The target is acylphosphatase from Bacillota: MVLRYHMLVSGLVQGVGFRYFVWQNALRLHLTGWVKNLDSGDVELEAEGPADQLDTFIKQVEKGSRFSRVEFVKVDAIEPTHSHSFEILN

The starting binder is a nanobody, numbered sequentially along its chain: QVQLQESGGGSVQAGGSLRLSCVASGSIFSIDIMDWYRQAPGKQRELVAGIAGNGNTHYGDFVKGRFTISRDNAKNTVYLQMDSLKPEDTAVYYCAAIITTASGLVLYYWGHGTQVTVSS

All structures and outcomes described here are computed predictions, and none has been measured in an experiment.

What happens when the binder takes I51P/V106A, in CDR2 and CDR3?

Prediction: Binding is expected to be much weaker than for the starting design, which remains the baseline. V106 rests against target Y20 and I88, while I51 only grazes target F67. The variant has no reliable bound structure. Alanine may give up useful packing and proline may distort the backbone, but the two effects cannot be separated.

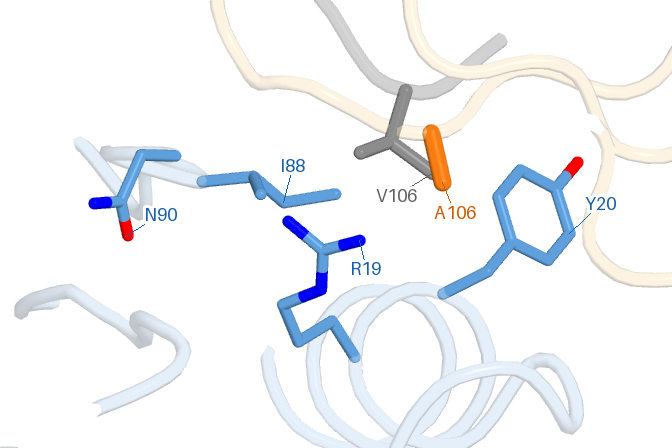
V106A is overlaid on the earlier pose, with the old side chain gray, the new one orange, and target R19, Y20, I88 and N90 blue. Only one of the repeated predictions is pictured each time, with dashes for its possible hydrogen bonds; the discussion ignores those that don't recur across predictions.

What does D32L do in CDR1?

Prediction: The model finds this variant far less likely to bind. D32 lies along target G15, V16 and G17, hydrogen-bonds to the G17 backbone and forms a salt bridge with target R19. Leucine can make neither polar interaction, which may be why no convincing complex emerges.

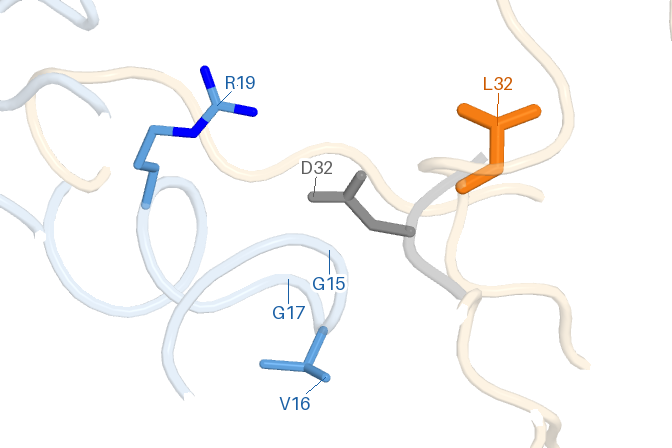
D32L is overlaid on the earlier pose beside target G15, V16, G17 and R19.

How does I99V, in CDR3, fare?

Prediction: Modelled binding is much weaker. I99 has no consistent contact with the target, yet removing one carbon leaves the binder's placement uncertain. The contacts do not explain this, though I99 might support the shape of its loop.

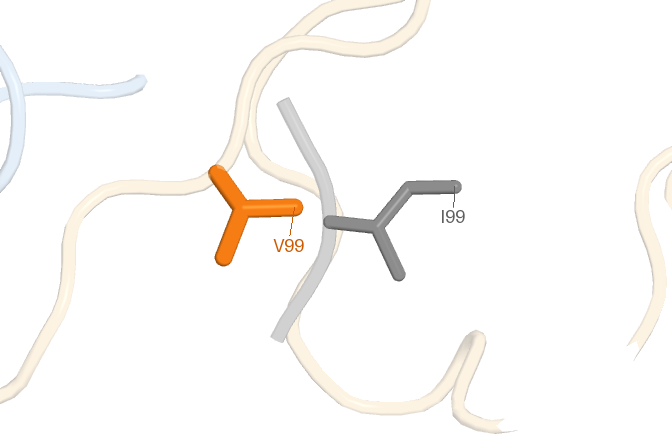
I99V is overlaid on the earlier pose, with no target residue near enough to draw.

What follows from A52L in CDR2?

Prediction: Binding becomes far less likely, by the model. A52 sits against target F67, and with leucine there the binder cannot be docked with confidence. The space beside that ring may have room for little more than a methyl group.

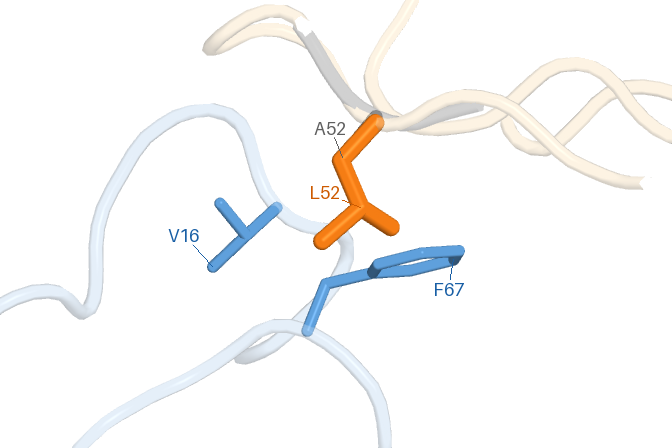
A52L is overlaid on the earlier pose near target V16 and F67.

What if CDR2 takes A52H/T57E?

Prediction: The pair greatly weakens predicted binding. In the baseline, A52 presses on target F67 and T57 just brushes it, whereas the variant has no dependable pose. Histidine may crowd the ring, although the new charge at binder position 57 could also contribute.

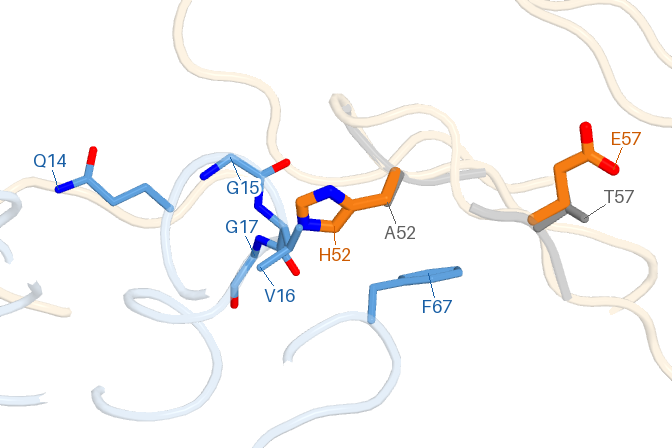
A52H/T57E is overlaid on the earlier pose by target Q14, G15, V16, G17 and F67.

What is the effect of G104T in CDR3?

Prediction: Computed binding is essentially unchanged, and the swap is not kept. Glycine and threonine both only skim target N90, suggesting a peripheral position. Elsewhere, binder D32 loses its salt bridge to target R19 and binder I33 its contact with target G17, at no evident net cost.

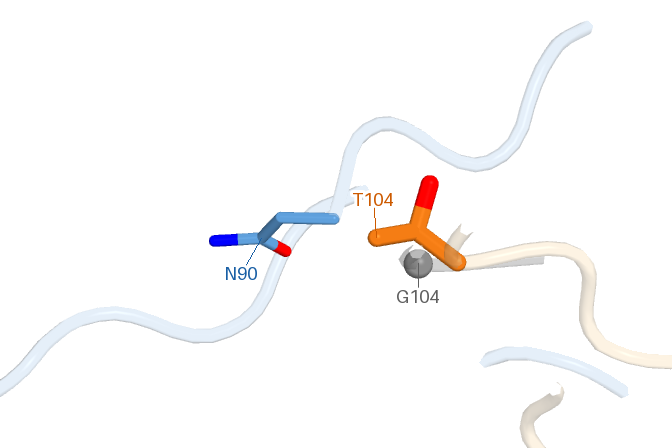
G104T is shown beside target N90.

How does Y108L, also in CDR3, compare?

Prediction: Predicted binding is stronger, and this variant becomes the baseline. Leucine lies against target Y20 as tyrosine did, and the smaller side chain may fit that ring more comfortably. Binder H58 also gains contact with target R66. The salt bridge from binder D32 to target R19 disappears, so it seems dispensable.

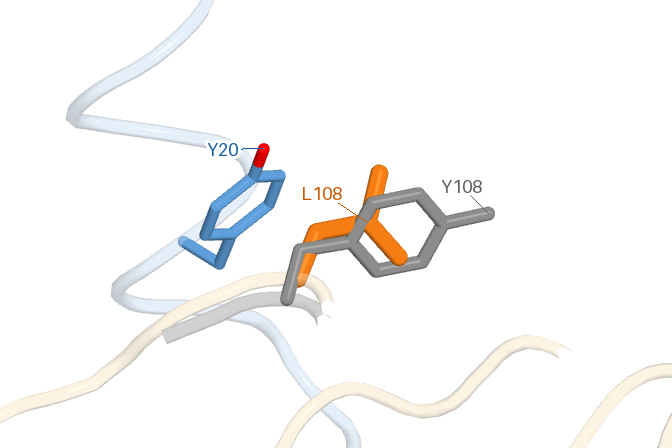
Y108L is shown against target Y20.

What about L107G, one residue away?

Prediction: By the model, the variant is more likely to bind, so L107G joins Y108L in the baseline. Position 107 hardly reaches target Y20 before or after, leaving the gain unexplained by contacts. Glycine's flexibility might let CDR3 settle with less strain.

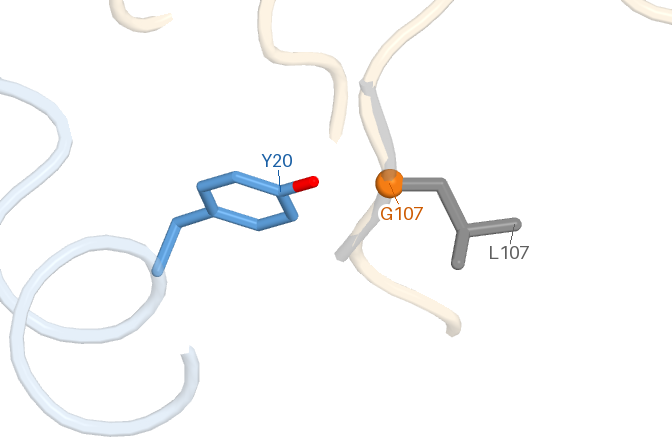
L107G is shown near target Y20.

What does I51E do in CDR2?

Prediction: Expected binding is far weaker. I51 makes only glancing contact with target F67, but the glutamate variant cannot be placed reliably. This position usually faces into a nanobody's fold, where a charge would be costly. Such a structural role would also fit the earlier variant containing I51P.

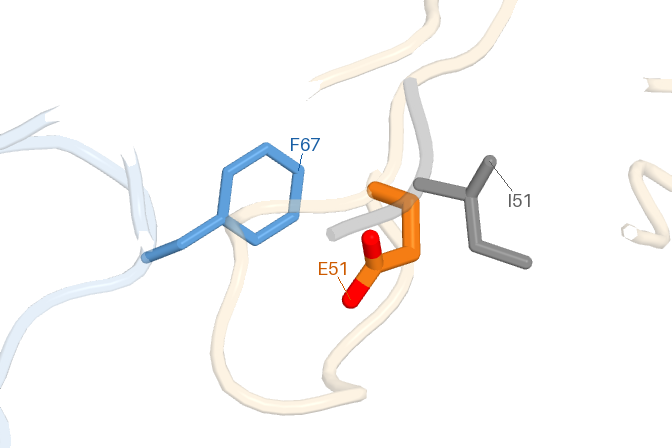
I51E is overlaid on the earlier pose near target F67.

What comes of G53S/T100Q, in CDR2 and CDR3?

Prediction: Modelled binding strengthens, and both swaps enter the baseline. G53 and T100 hydrogen-bond to the target in the starting design, but by this stage they only graze it. S53 now makes a hydrogen bond to the backbone of target G15, and Q100 makes one to target R19. Added reach plausibly helps, though neither swap can be credited alone.

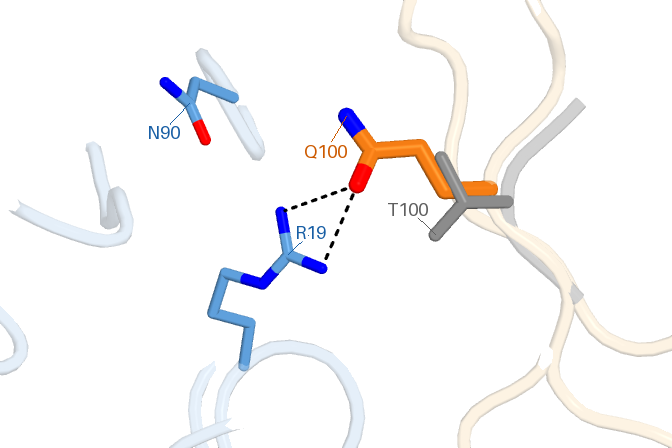
T100Q is shown with target R19 and N90.

How does the binder respond to Q100R?

Prediction: It is much less likely to bind, according to the model. Q100 hydrogen-bonds to target R19, while the arginine variant yields no trustworthy complex. Glutamine's side chain can accept a hydrogen bond from R19; arginine's cannot, and its positive charge probably adds repulsion.

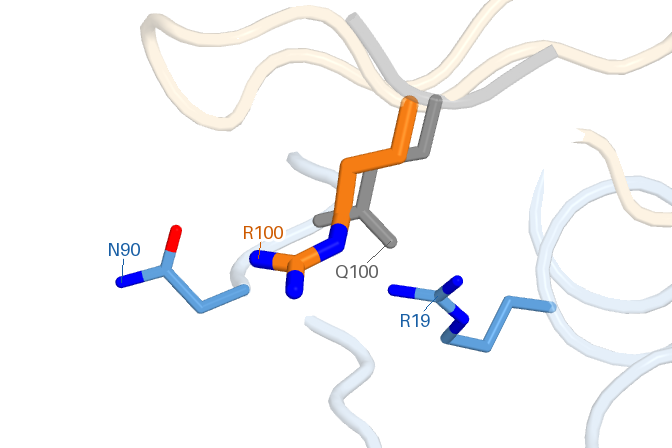
Q100R is shown with target R19 and N90.

What happens with S53I in CDR2?

Prediction: Computed binding weakens, so serine stays. Isoleucine still touches target G15, but packing replaces the hydrogen bond to its backbone. A small hydroxyl-bearing side chain appears to suit this stretch of target backbone better than a branched hydrocarbon.

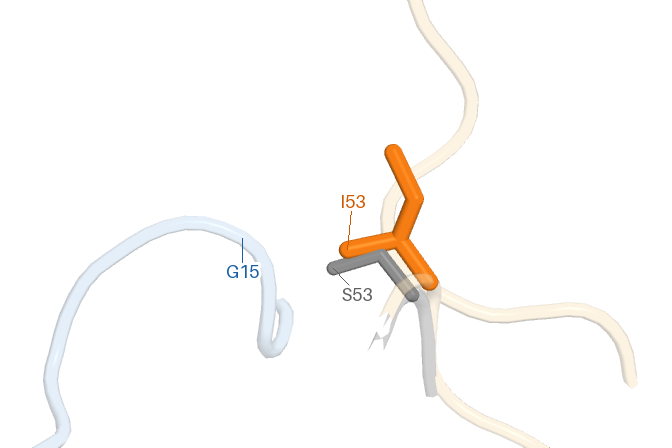
S53I is shown beside target G15.

Where does I98L, in CDR3, leave the binder?

Prediction: Its predicted binding is weaker. I98 rests on target Y20, and leucine reaches both Y20 and target G17. However, binder I33 loses its contact with G17, and binder L108 its contact with Y20. Moving the side chain's branch point seems to disturb the way neighboring residues share this surface.

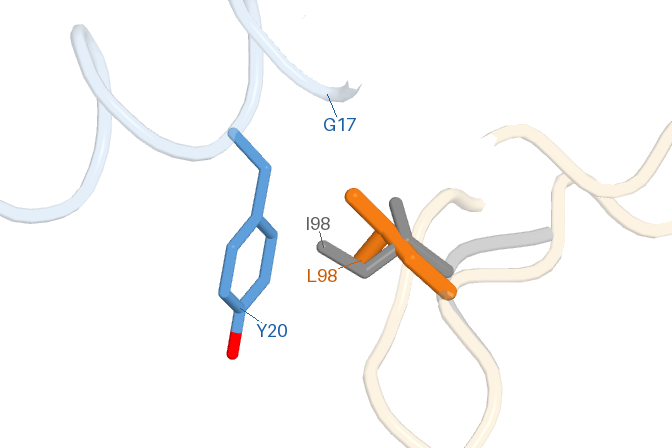
I98L is shown with target G17 and Y20.

What does the model make of A52V?

Prediction: It rates binding as far less likely. Alanine fits against target F67, while valine leaves the bound arrangement in doubt. Valine, leucine and histidine (the last with T57E) are all larger than alanine and all fare badly here, which points to a tight space.

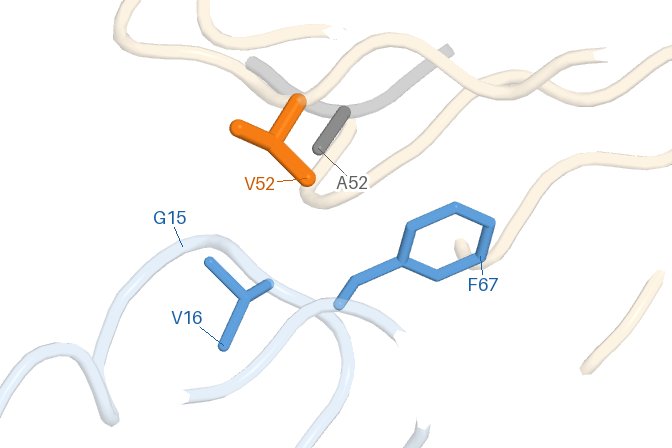
A52V is shown among target G15, V16 and F67.

How does H58F/L108D, in CDR2 and CDR3, turn out?

Prediction: Much weaker binding is expected. H58 lies against target R66 and F67, and L108 against target Y20, but the variant has no well-defined pose. Aspartate puts a charge where hydrocarbon meets an aromatic ring, and phenylalanine removes histidine's polarity. Either or both could be responsible.

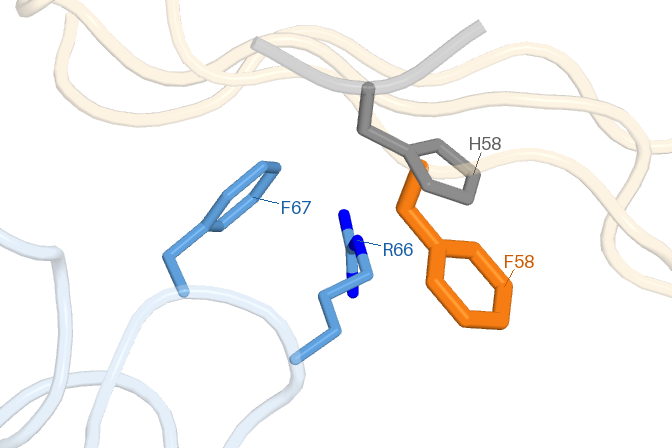
H58F is shown with target R66 and F67.

What results from D32H/I98L?

Prediction: Modelled binding weakens sharply. In the baseline, D32 lines target G15, V16 and G17 and hydrogen-bonds to the G17 backbone, while I98 meets target Y20. The variant cannot be positioned with confidence. Since I98L alone does less harm, D32H probably adds to the loss, perhaps by fitting that backbone less well than a compact carboxylate.

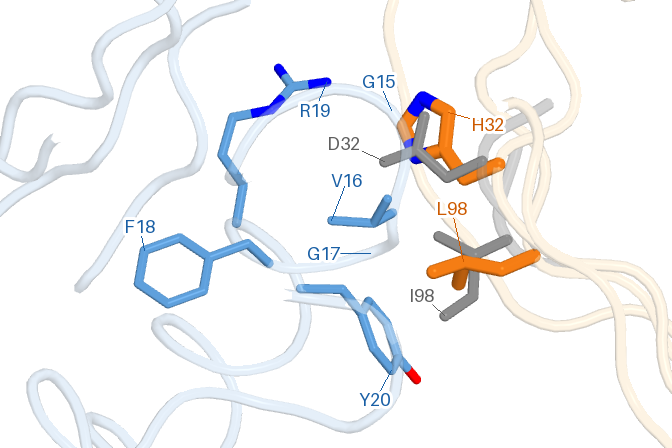
D32H/I98L is shown along target G15 through Y20.

What is the effect of N54D in CDR2?

Prediction: The variant is far less likely to bind, by the model. N54 only brushes target L12 and V16, yet with aspartate no reliable complex is found. Such light contacts explain little, although a charge near these nonpolar side chains may be unfavorable.

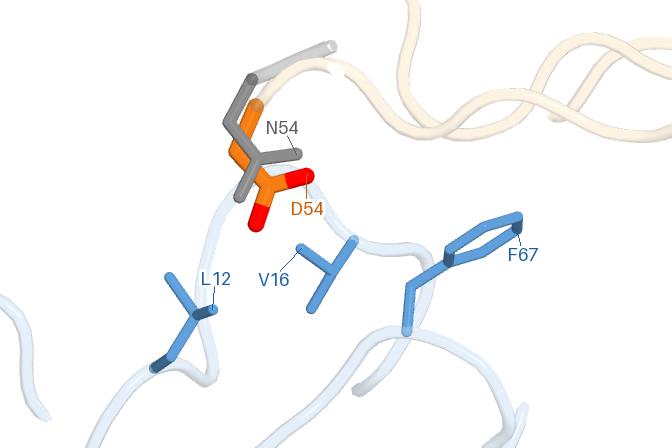
N54D is overlaid on the earlier pose near target L12, V16 and F67.

How does H58D, in CDR2, fare?

Prediction: Computed binding stays about level, and the baseline keeps histidine. Aspartate turns the packing against target R66 into a salt bridge and maintains contact with target F67, while binder L47 gains contact with R66. The cost of stripping water from the charges may offset their attraction.

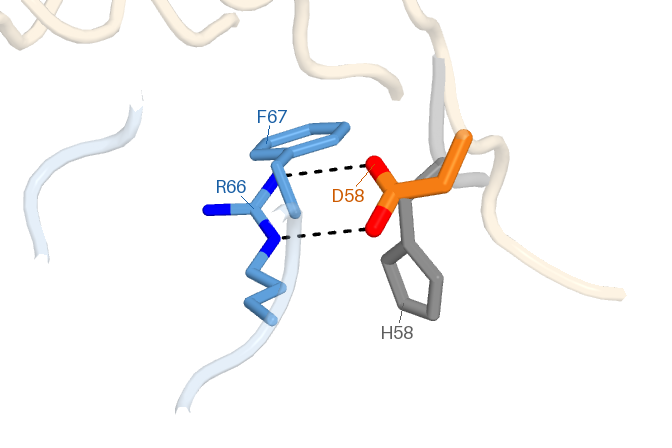
H58D is shown with target R66 and F67.

The best design overall carries G53S/T100Q/L107G/Y108L, with a confidently modelled interface and much stronger predicted binding than the start: QVQLQESGGGSVQAGGSLRLSCVASGSIFSIDIMDWYRQAPGKQRELVAGIASNGNTHYGDFVKGRFTISRDNAKNTVYLQMDSLKPEDTAVYYCAAIIQTASGLVGLYWGHGTQVTVSS

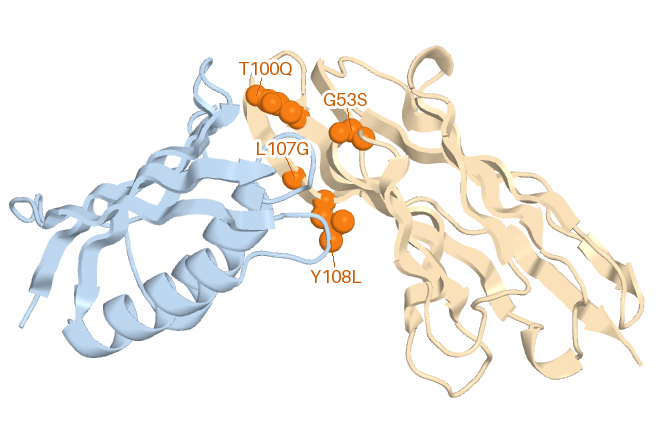
The final complex has the target in pale blue and the binder in pale orange, with side chains that differ from the start as orange spheres.

What, then, does this target want from a binder? Along target G15 to R19, the predictions favor hydrogen-bonding partners: binder D32 for the G17 backbone, S53 for the G15 backbone and Q100 for R19. Around the target's aromatic rings they favor closely fitted nonpolar side chains, with binder I33 and a small A52 at F67, and I98 and L108 at Y20. Binder V106 covers target I88, and glycine is preferred to leucine next door at 107. Target R66 pairs with binder D35, while binder position 58 serves about equally well as histidine or aspartate.

The predictions argue against enlarging binder A52, giving up the polar side chains at 32 or 53, putting leucine at 98, or facing target R19 with another arginine. They also favor keeping binder I51, N54 and I99, where swaps can be very costly despite little or no contact with the target.